# Editing a minibinder against a YokE-like PH domain protein

Our starting design is a 63-residue minibinder that lays the edge of its β-sheet against a strand of its target, a YokE-like PH domain-containing protein from Bacillus. Every structure and outcome here is predicted by a model, and none comes from an experiment.

The target: MIKQDLLYENELVKNYIQAYYKNQSGLSILAGNVFNSPNIPGTLVATNMRMFFYTEVMKVNKVLIEIDYKEIMKINEKKQSIGMLKTIPSIVVHHKEEEIFSTMGDLEAFSKLKSFFSVIPVNK

The starting binder: SLFLELKEIAKEGDTEDRTLSIDGLEVEVEPELIKSDSDDDSKVFRFTVRFKGKTFIFIIEVN

Here is the predicted structure of the unmutated complex.
Amino acid sequence: MIKQDLLYENELVKNYIQAYYKNQSGLSILAGNVFNSPNIPGTLVATNMRMFFYTEVMKVNKVLIEIDYKEIMKINEKKQSIGMLKTIPSIVVHHKEEEIFSTMGDLEAFSKLKSFFSVIPVNK
Amino acid sequence: SLFLELKEIAKEGDTEDRTLSIDGLEVEVEPELIKSDSDDDSKVFRFTVRFKGKTFIFIIEVN
């Protein structure tokens, strides 16, 4: 179900899962029509080369956030604030900056998200 | 809007790297044609976009 347009030559999809990406203020300034909510639904994809998160714009256009495996320094679970006195579990990927993914409080889905990340290579 | 600027570049077919200014942000753009269909003149571009140390990829189809 992952289109070839998203993949580099010789890139093979190993796994994918639905997740929410925590929006950044810079993205709202640049592409507010796409990044117009605090958490963006989309698809996380793990391949033989990298992982990426993508979301669709106007049905045929995609915006991707790419994370090269060789740049990942740490992946950890953390509680994400979504309001006063309210938190949800999230996964933080540390590379050049932090990328934060969640299932917006769906604990069964979050367990699957943890399994997705359990096989992602991390540098020492 | 960055998205509208990228669609315009894709329609022009220009693959030269450039820097755009979007709402006061300097954005580096590297276009790449990844698919072309001569039957209906459709093209698919990959744009590697960098700002503030972050990299984003836009996949845009134009006809």
């Amino acid at each position: 179900m992952i289109k070839q347009d998203l993949l580099y030559e010789n890139e093979l999809v190993k796994n994918y899962i639905q997740a929410y990406y925590k929006n950044q203020s810079g993205l709202s300034i640049l592409a507010g029509n796409v990044f117009n909510s605090p958490n963006i639904p989309g698809t996380l994809v793990a391949t033989n080369m990298r992982m990426f998160f993508y979301t669709e714009v106007m049905k045929v256009n995609k915006v991707l956030i790419e994370i090269d495996y060789k740049e990942i320094m740490k992946i950890n679970e953390k509680k994400q604030s979504i309001g006063m006195l309210k938190t949800i579990p999230s996964i933080v990927v540390h590379h050049k900056e932090e990328e934060i993914f969640s299932t917006m409080g769906d604990l069964e889905a979050f367990s699957k998200l943890k399994s997705f990340f359990s096989v992602i290579p991390v540098n020492k | 809007s960055l998205f509208l600027e990228l669609k315009e570049i894709a329609k022009e077919g220009d693959t030269e790297d450039r820097t755009l200014s979007i709402d006061g942000l300097e954005v580096e753009v590297e276009p790449e044609l990844i698919k072309s269909d001569s039957d209906d003149d459709s093209k698919v571009f990959r744009f590697t976009v960098r700002f503030k140390g972050k990299t984003f990829i836009f996949i845009i189809e134009v006809n």

Binder Ile57 and Ile59, on the fourth strand, form backbone hydrogen bonds with target Leu64 and Lys62. Nonpolar binder side chains gather around a target helix bearing Leu27, Ile29 and Leu30. Elsewhere, binder Lys54 pairs with target Glu97 and Glu99, and binder Arg46 rests against target Tyr8. Each round edits the working design, meaning the best so far, and is compared with it. Edits carry forward only when predicted binding improves.

1. We begin with S1V, at the binder's N-terminus, where serine only grazes target Leu30. Predicted binding is weaker. Valine makes the same glancing contact, so the contacts don't explain the loss.

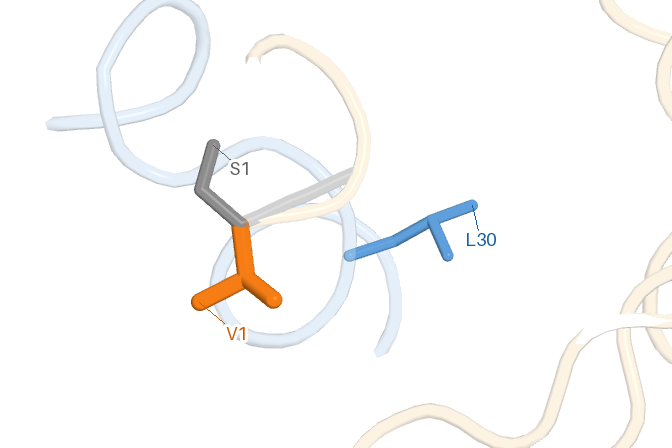
S1V beside target Leu30, with the old side chain in gray, the new one in orange and the target in blue. Each close-up shows one of several predicted models, with close polar atoms joined by dashes; the text counts only contacts that most of the models share.

2. E30K reverses a charge on the binder's second strand, where the glutamate has no lasting contact with the target. Predicted binding is about the same, and the edit is set aside. Lysine doesn't engage the target either, which probably explains the tolerance, although binder Leu25 loses touch with target Ile29.

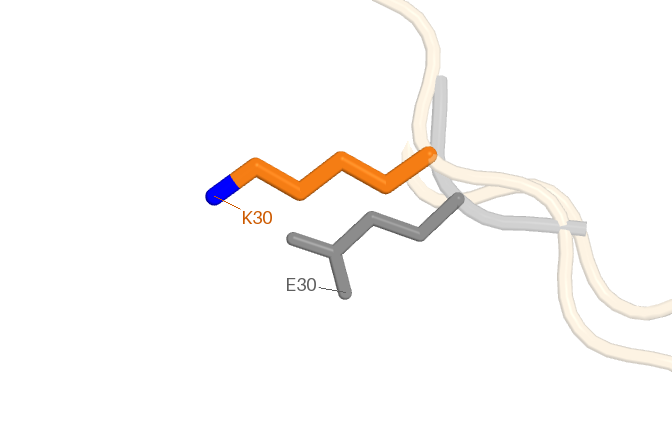
E30K, with no target residue near enough to be drawn.

3. R46F puts an aromatic ring on the third strand, replacing the arginine that lies against target Tyr8. This variant is expected to be a much weaker binder. It cannot be placed reliably on the target, so we have no new contacts to read. Arginine may supply something the ring lacks, such as charge or hydrogen-bond donors.

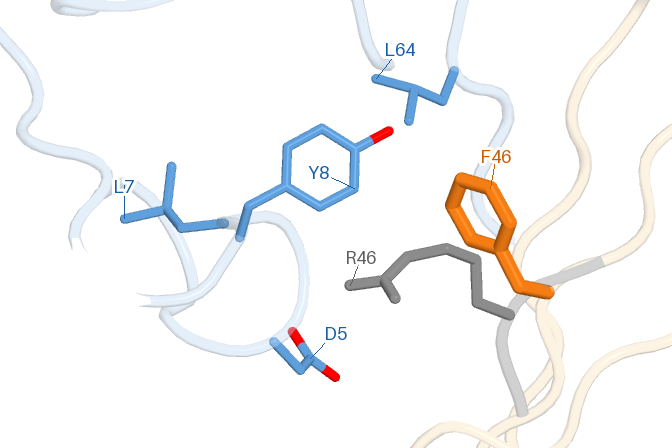
R46F with target Asp5, Leu7, Tyr8 and Leu64.

4. I57V trims one carbon from a fourth-strand residue that pairs with the backbone of target Leu64 and leans on Glu66. Predicted binding comes out weaker. Valine keeps both interactions and also nestles against target Leu64, while binder Phe56 reaches target Leu30. The contacts offer no clear cause, though the smaller side chain may cover this surface less well.

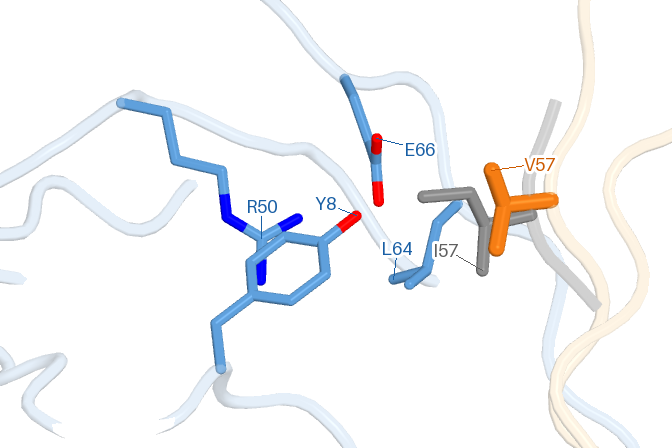
I57V among target Tyr8, Arg50, Leu64 and Glu66.

5. K54R exchanges one positive residue for another on the fourth strand. The lysine touches target Gln24 and forms salt bridges with Glu97 and Glu99. Predicted binding is much stronger, and this becomes the working design. Arginine keeps those contacts, lies against target Glu99 and hydrogen-bonds to the backbone of Glu98. Next door, binder Thr55 gains a backbone bond with target Glu66. Arginine's broad guanidinium group can serve several acceptors at once, which likely suits this acidic patch and may help extend the strand pairing.

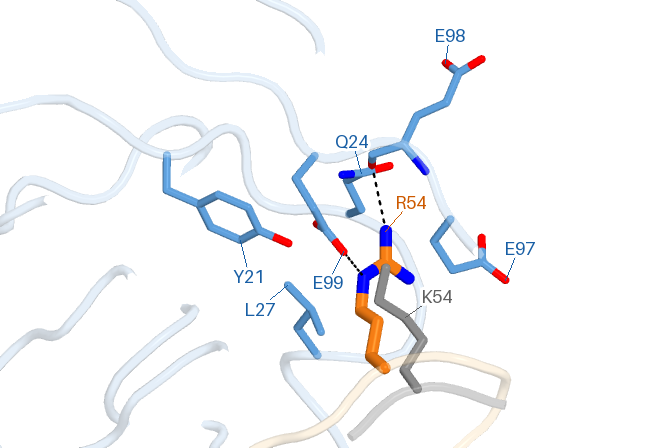
K54R with target Tyr21, Gln24, Leu27 and Glu97 through Glu99.

6. R54M places an uncharged chain where that arginine engages target Gln24 and the three glutamates. The result is expected to be a far weaker binder. Methionine touches target Gln24, Leu27 and Glu97, but the salt bridges and the bond to Glu98 are gone. Filling the space appears to be a poor substitute for those polar interactions.

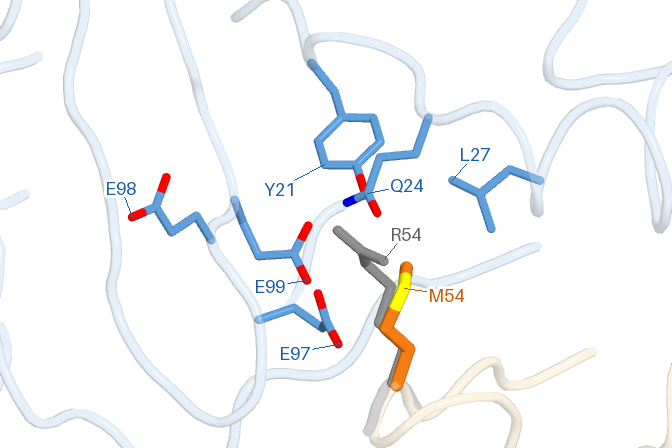
R54M with target Tyr21, Gln24, Leu27 and Glu97 through Glu99.

7. T55D and E61F arrive together on the fourth strand. Binder Thr55 pairs with target Glu66, and the backbone of binder Glu61 bonds to target Asn61. Predicted binding is much weaker. Phenylalanine keeps the Asn61 bond and adds contact with target Val60, but aspartate has no stable partner, and binder Arg54 loses its bond to target Glu98. Repulsion between the aspartate and target Glu66 is a plausible cause, though we cannot separate the two edits.

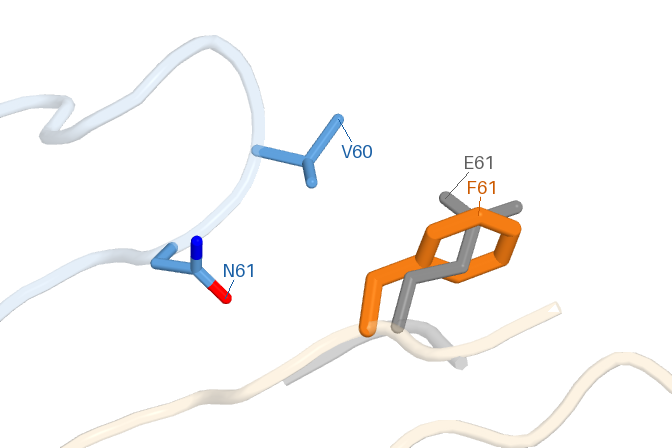
E61F beside target Val60 and Asn61.

8. F3E brings a negative charge to the binder's first helix, where the phenylalanine currently rests on target Asn61. Predicted binding is essentially unchanged, so phenylalanine stays. Glutamate only brushes target Leu30, Asn33, Val60 and Asn61, while contacts elsewhere come and go. The ring seems to contribute little that cannot be made up.

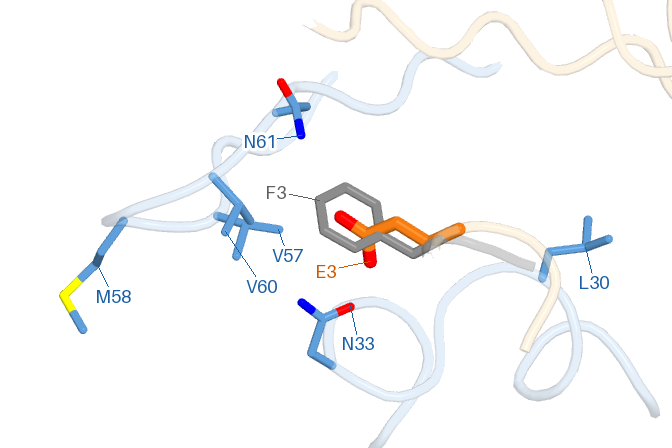
F3E with target Leu30, Asn33, Val57, Met58, Val60 and Asn61.

9. This round combines F3D with I59M. Binder Phe3 touches target Asn61, while binder Ile59 lies against target Lys62 and pairs with its backbone. Together they give weaker predicted binding. Aspartate skims target Leu30 and Asn33, and methionine keeps the backbone pairing but loses the packing. Binder Glu61 also loses its bond to target Asn61. A β-branched residue may hold this strand better, but either edit could be responsible.

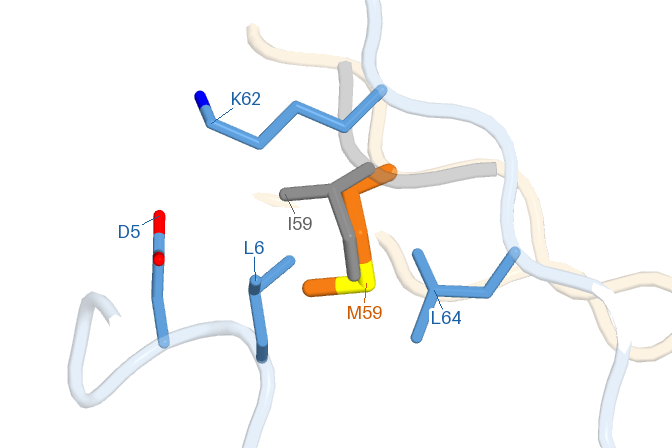
I59M with target Asp5, Leu6, Lys62 and Leu64.

10. E28K reverses another second-strand charge, at a glutamate with no lasting target contact. The variant is expected to be a stronger binder, and E28K joins the working design. Lysine finds no steady partner either. Elsewhere, binder Val44 meets target Asp5, and binder Arg54 loses its salt bridge to target Glu97. These shifts don't explain the gain, though longer-range attraction to the target's acidic residues might contribute.

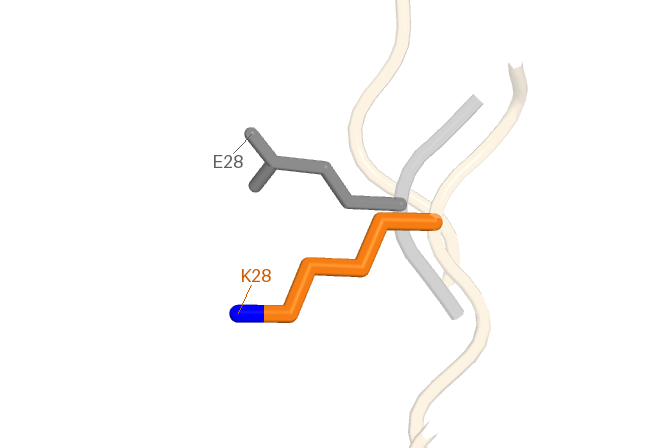
E28K, with no target residue close enough to show.

11. I34R replaces a second-strand isoleucine that sits against target Asp5. Here predicted binding is weaker. Arginine hydrogen-bonds to the backbone of target Leu7 but forms no salt bridge with Asp5, and both it and binder Val44 give up their packing there. The new bond may not repay the cost of confining a long, charged side chain.

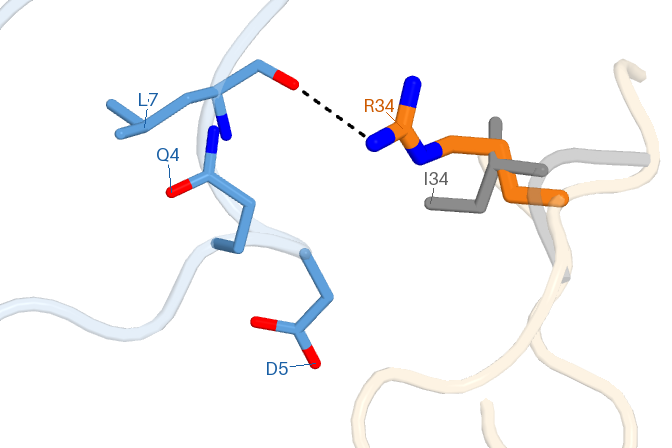
I34R near target Gln4, Asp5 and Leu7.

12. Next come R46K and G53E. Binder Arg46 now bonds to the backbone of target Leu7 as well as touching Tyr8, and binder Gly53, in a loop, grazes target His95, Lys96 and Glu97. Predicted binding is far weaker. Lysine only brushes target Tyr8, and the new glutamate hardly meets Glu97. Binder Arg54 and Thr55 also lose their bonds to the target backbone. Lysine's shorter reach could matter, as could adding an acid beside an acidic patch, and this pair cannot tell us which.

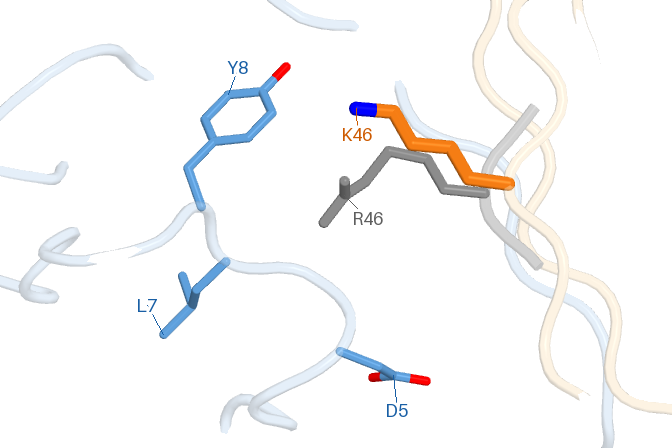
R46K with target Asp5, Leu7 and Tyr8.

13. F56S puts a small polar residue on the fourth strand, where phenylalanine sits among target Leu27, Leu30, Phe35 and Ile65. This is expected to be a much weaker binder. Serine touches target Leu30 and hydrogen-bonds to the backbone of Leu64, but loses the ring's other partners. It probably leaves a hydrophobic pocket underfilled.

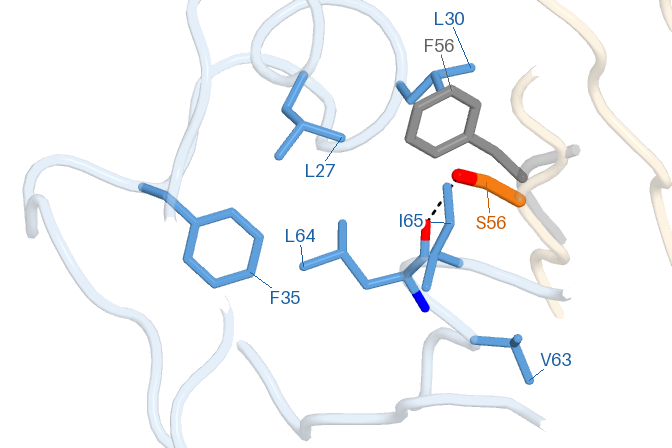
F56S among target Leu27, Leu30, Phe35 and Val63 through Ile65.

14. R54Y returns us to the binder arginine that now bonds to target Tyr21 and the Glu98 backbone, touches Glu97 and forms a salt bridge with Glu99. Predicted binding becomes much weaker. Tyrosine lies against target Gln24, Leu27, Glu97 and Glu99 without reproducing those bonds. As with methionine, the likely problem is a neutral side chain at a site that favors a positive donor.

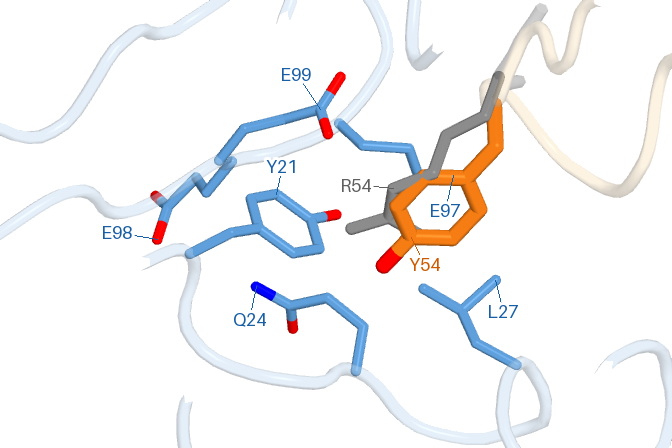
R54Y with target Tyr21, Gln24, Leu27 and Glu97 through Glu99.

15. F56N substitutes an amide for the binder ring that contacts target Leu27, Leu30, Phe35 and Ile65. We get far weaker predicted binding. Asparagine retains only target Leu27, and binder Arg54 loses its bond to target Glu98. Alongside serine, this suggests that small polar residues cannot replace the ring's nonpolar surface.

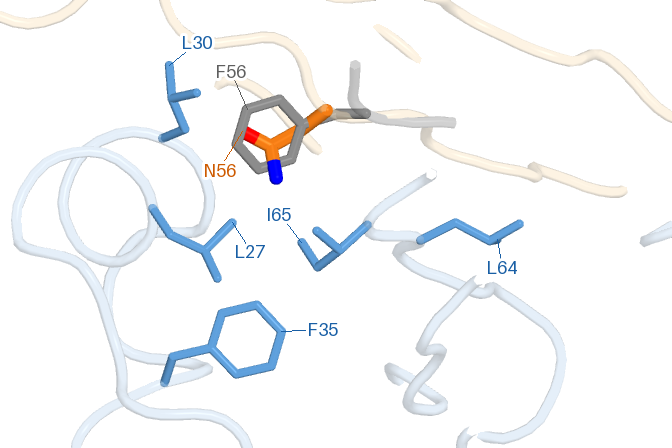
F56N with target Leu27, Leu30, Phe35, Leu64 and Ile65.

16. V44T swaps a methyl for a hydroxyl on the third strand, where valine touches target Asp5. Predicted binding holds about level, and valine stays. Threonine makes only faint contact with that aspartate, which binder Ile59 now reaches. The similar shape is probably enough here.

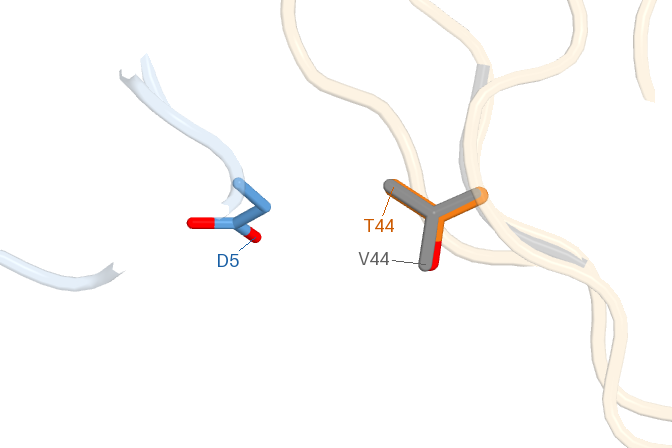
V44T beside target Asp5.

17. R46L puts a branched, nonpolar residue in place of the arginine that bonds to target Leu7 and leans on Tyr8. The variant is expected to be a far weaker binder. Leucine holds no consistent target contact, and binder Ile34 and Val44 both leave target Asp5. Taken with the phenylalanine result, this points to arginine's reach and polar tip as the useful features.

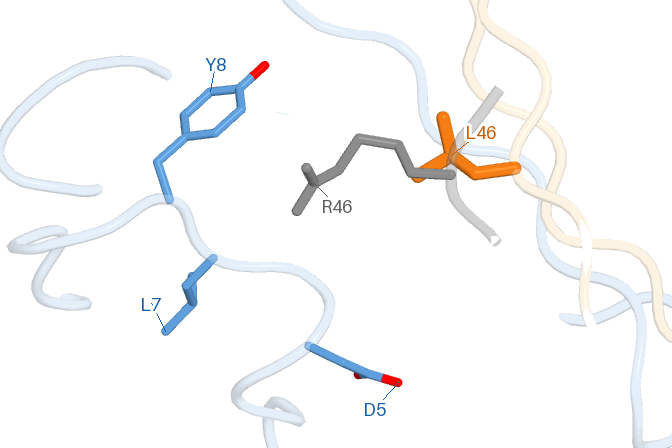
R46L with target Asp5, Leu7 and Tyr8.

18. L2F and F56Y come as a pair. Binder Leu2, in the first helix, touches target Leu30, and binder Phe56 sits among target Leu27, Leu30, Phe35 and Ile65. Predicted binding is stronger, and both edits are kept. The new phenylalanine still meets target Leu30. Tyrosine trades target Phe35 for Gly26, keeps the other contacts, and hydrogen-bonds to Gln24 and the Leu27 backbone. Binder Ile22 and Phe51 also gain contacts on that helix. Adding polar bonds while preserving the ring is a plausible explanation, but neither edit is tested alone.

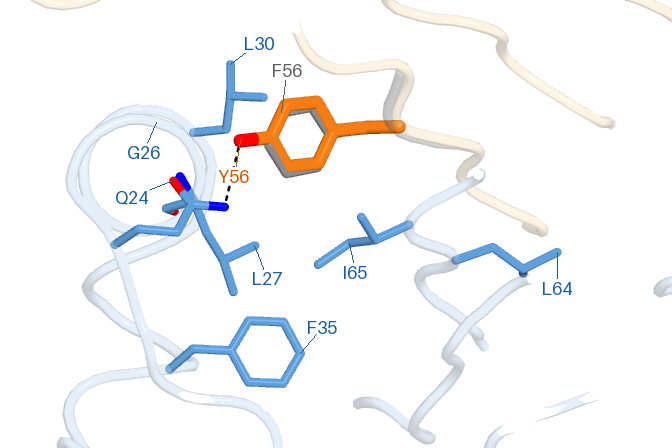
F56Y with target Gln24, Gly26, Leu27, Leu30, Phe35, Leu64 and Ile65.

The best design overall carries L2F, E28K, K54R and F56Y. Its interface is modelled with confidence, and it is expected to be a much stronger binder than the starting design.

Its sequence: SFFLELKEIAKEGDTEDRTLSIDGLEVKVEPELIKSDSDDDSKVFRFTVRFKGRTYIFIIEVN

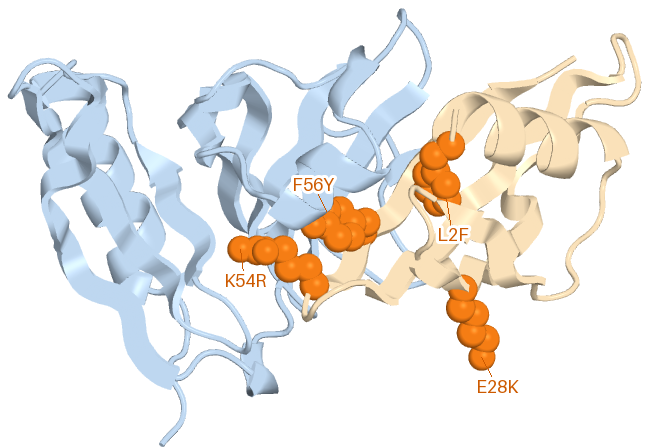
The whole final complex, with the target in pale blue, the binder in pale orange and the side chains that differ from the start as orange spheres.

So what does this target want? The predictions favor a paired strand, with binder Thr55, Ile57 and Ile59 bonded to the backbones of target Glu66, Leu64 and Lys62. Isoleucine is preferred to valine at binder position 57. Beside it, position 56 favors an aromatic ring against target Leu27, Leu30 and Ile65, with tyrosine doing best when accompanied by binder Phe2. Further nonpolar binder residues, at positions 22, 25, 27, 51 and 58, cover the target helix around Ile29 and Leu30.

The predictions also favor two binder arginines: Arg54 at the target's acidic Glu97 to Glu99 stretch, where even lysine falls well short, and Arg46 against target Leu7 and Tyr8. Lysine is preferred to glutamate at binder position 28, despite having no steady contact, while positions 3, 30 and 44 tolerate some change.

For predicted binding, the clearest things to avoid are neutral replacements for either arginine and small polar residues at binder position 56. Valine at position 1 and arginine at 34 cost less but still hurt. Acidic residues at binder positions 53 and 55, near the target's glutamates, also look unfavorable, though that evidence comes only from paired edits.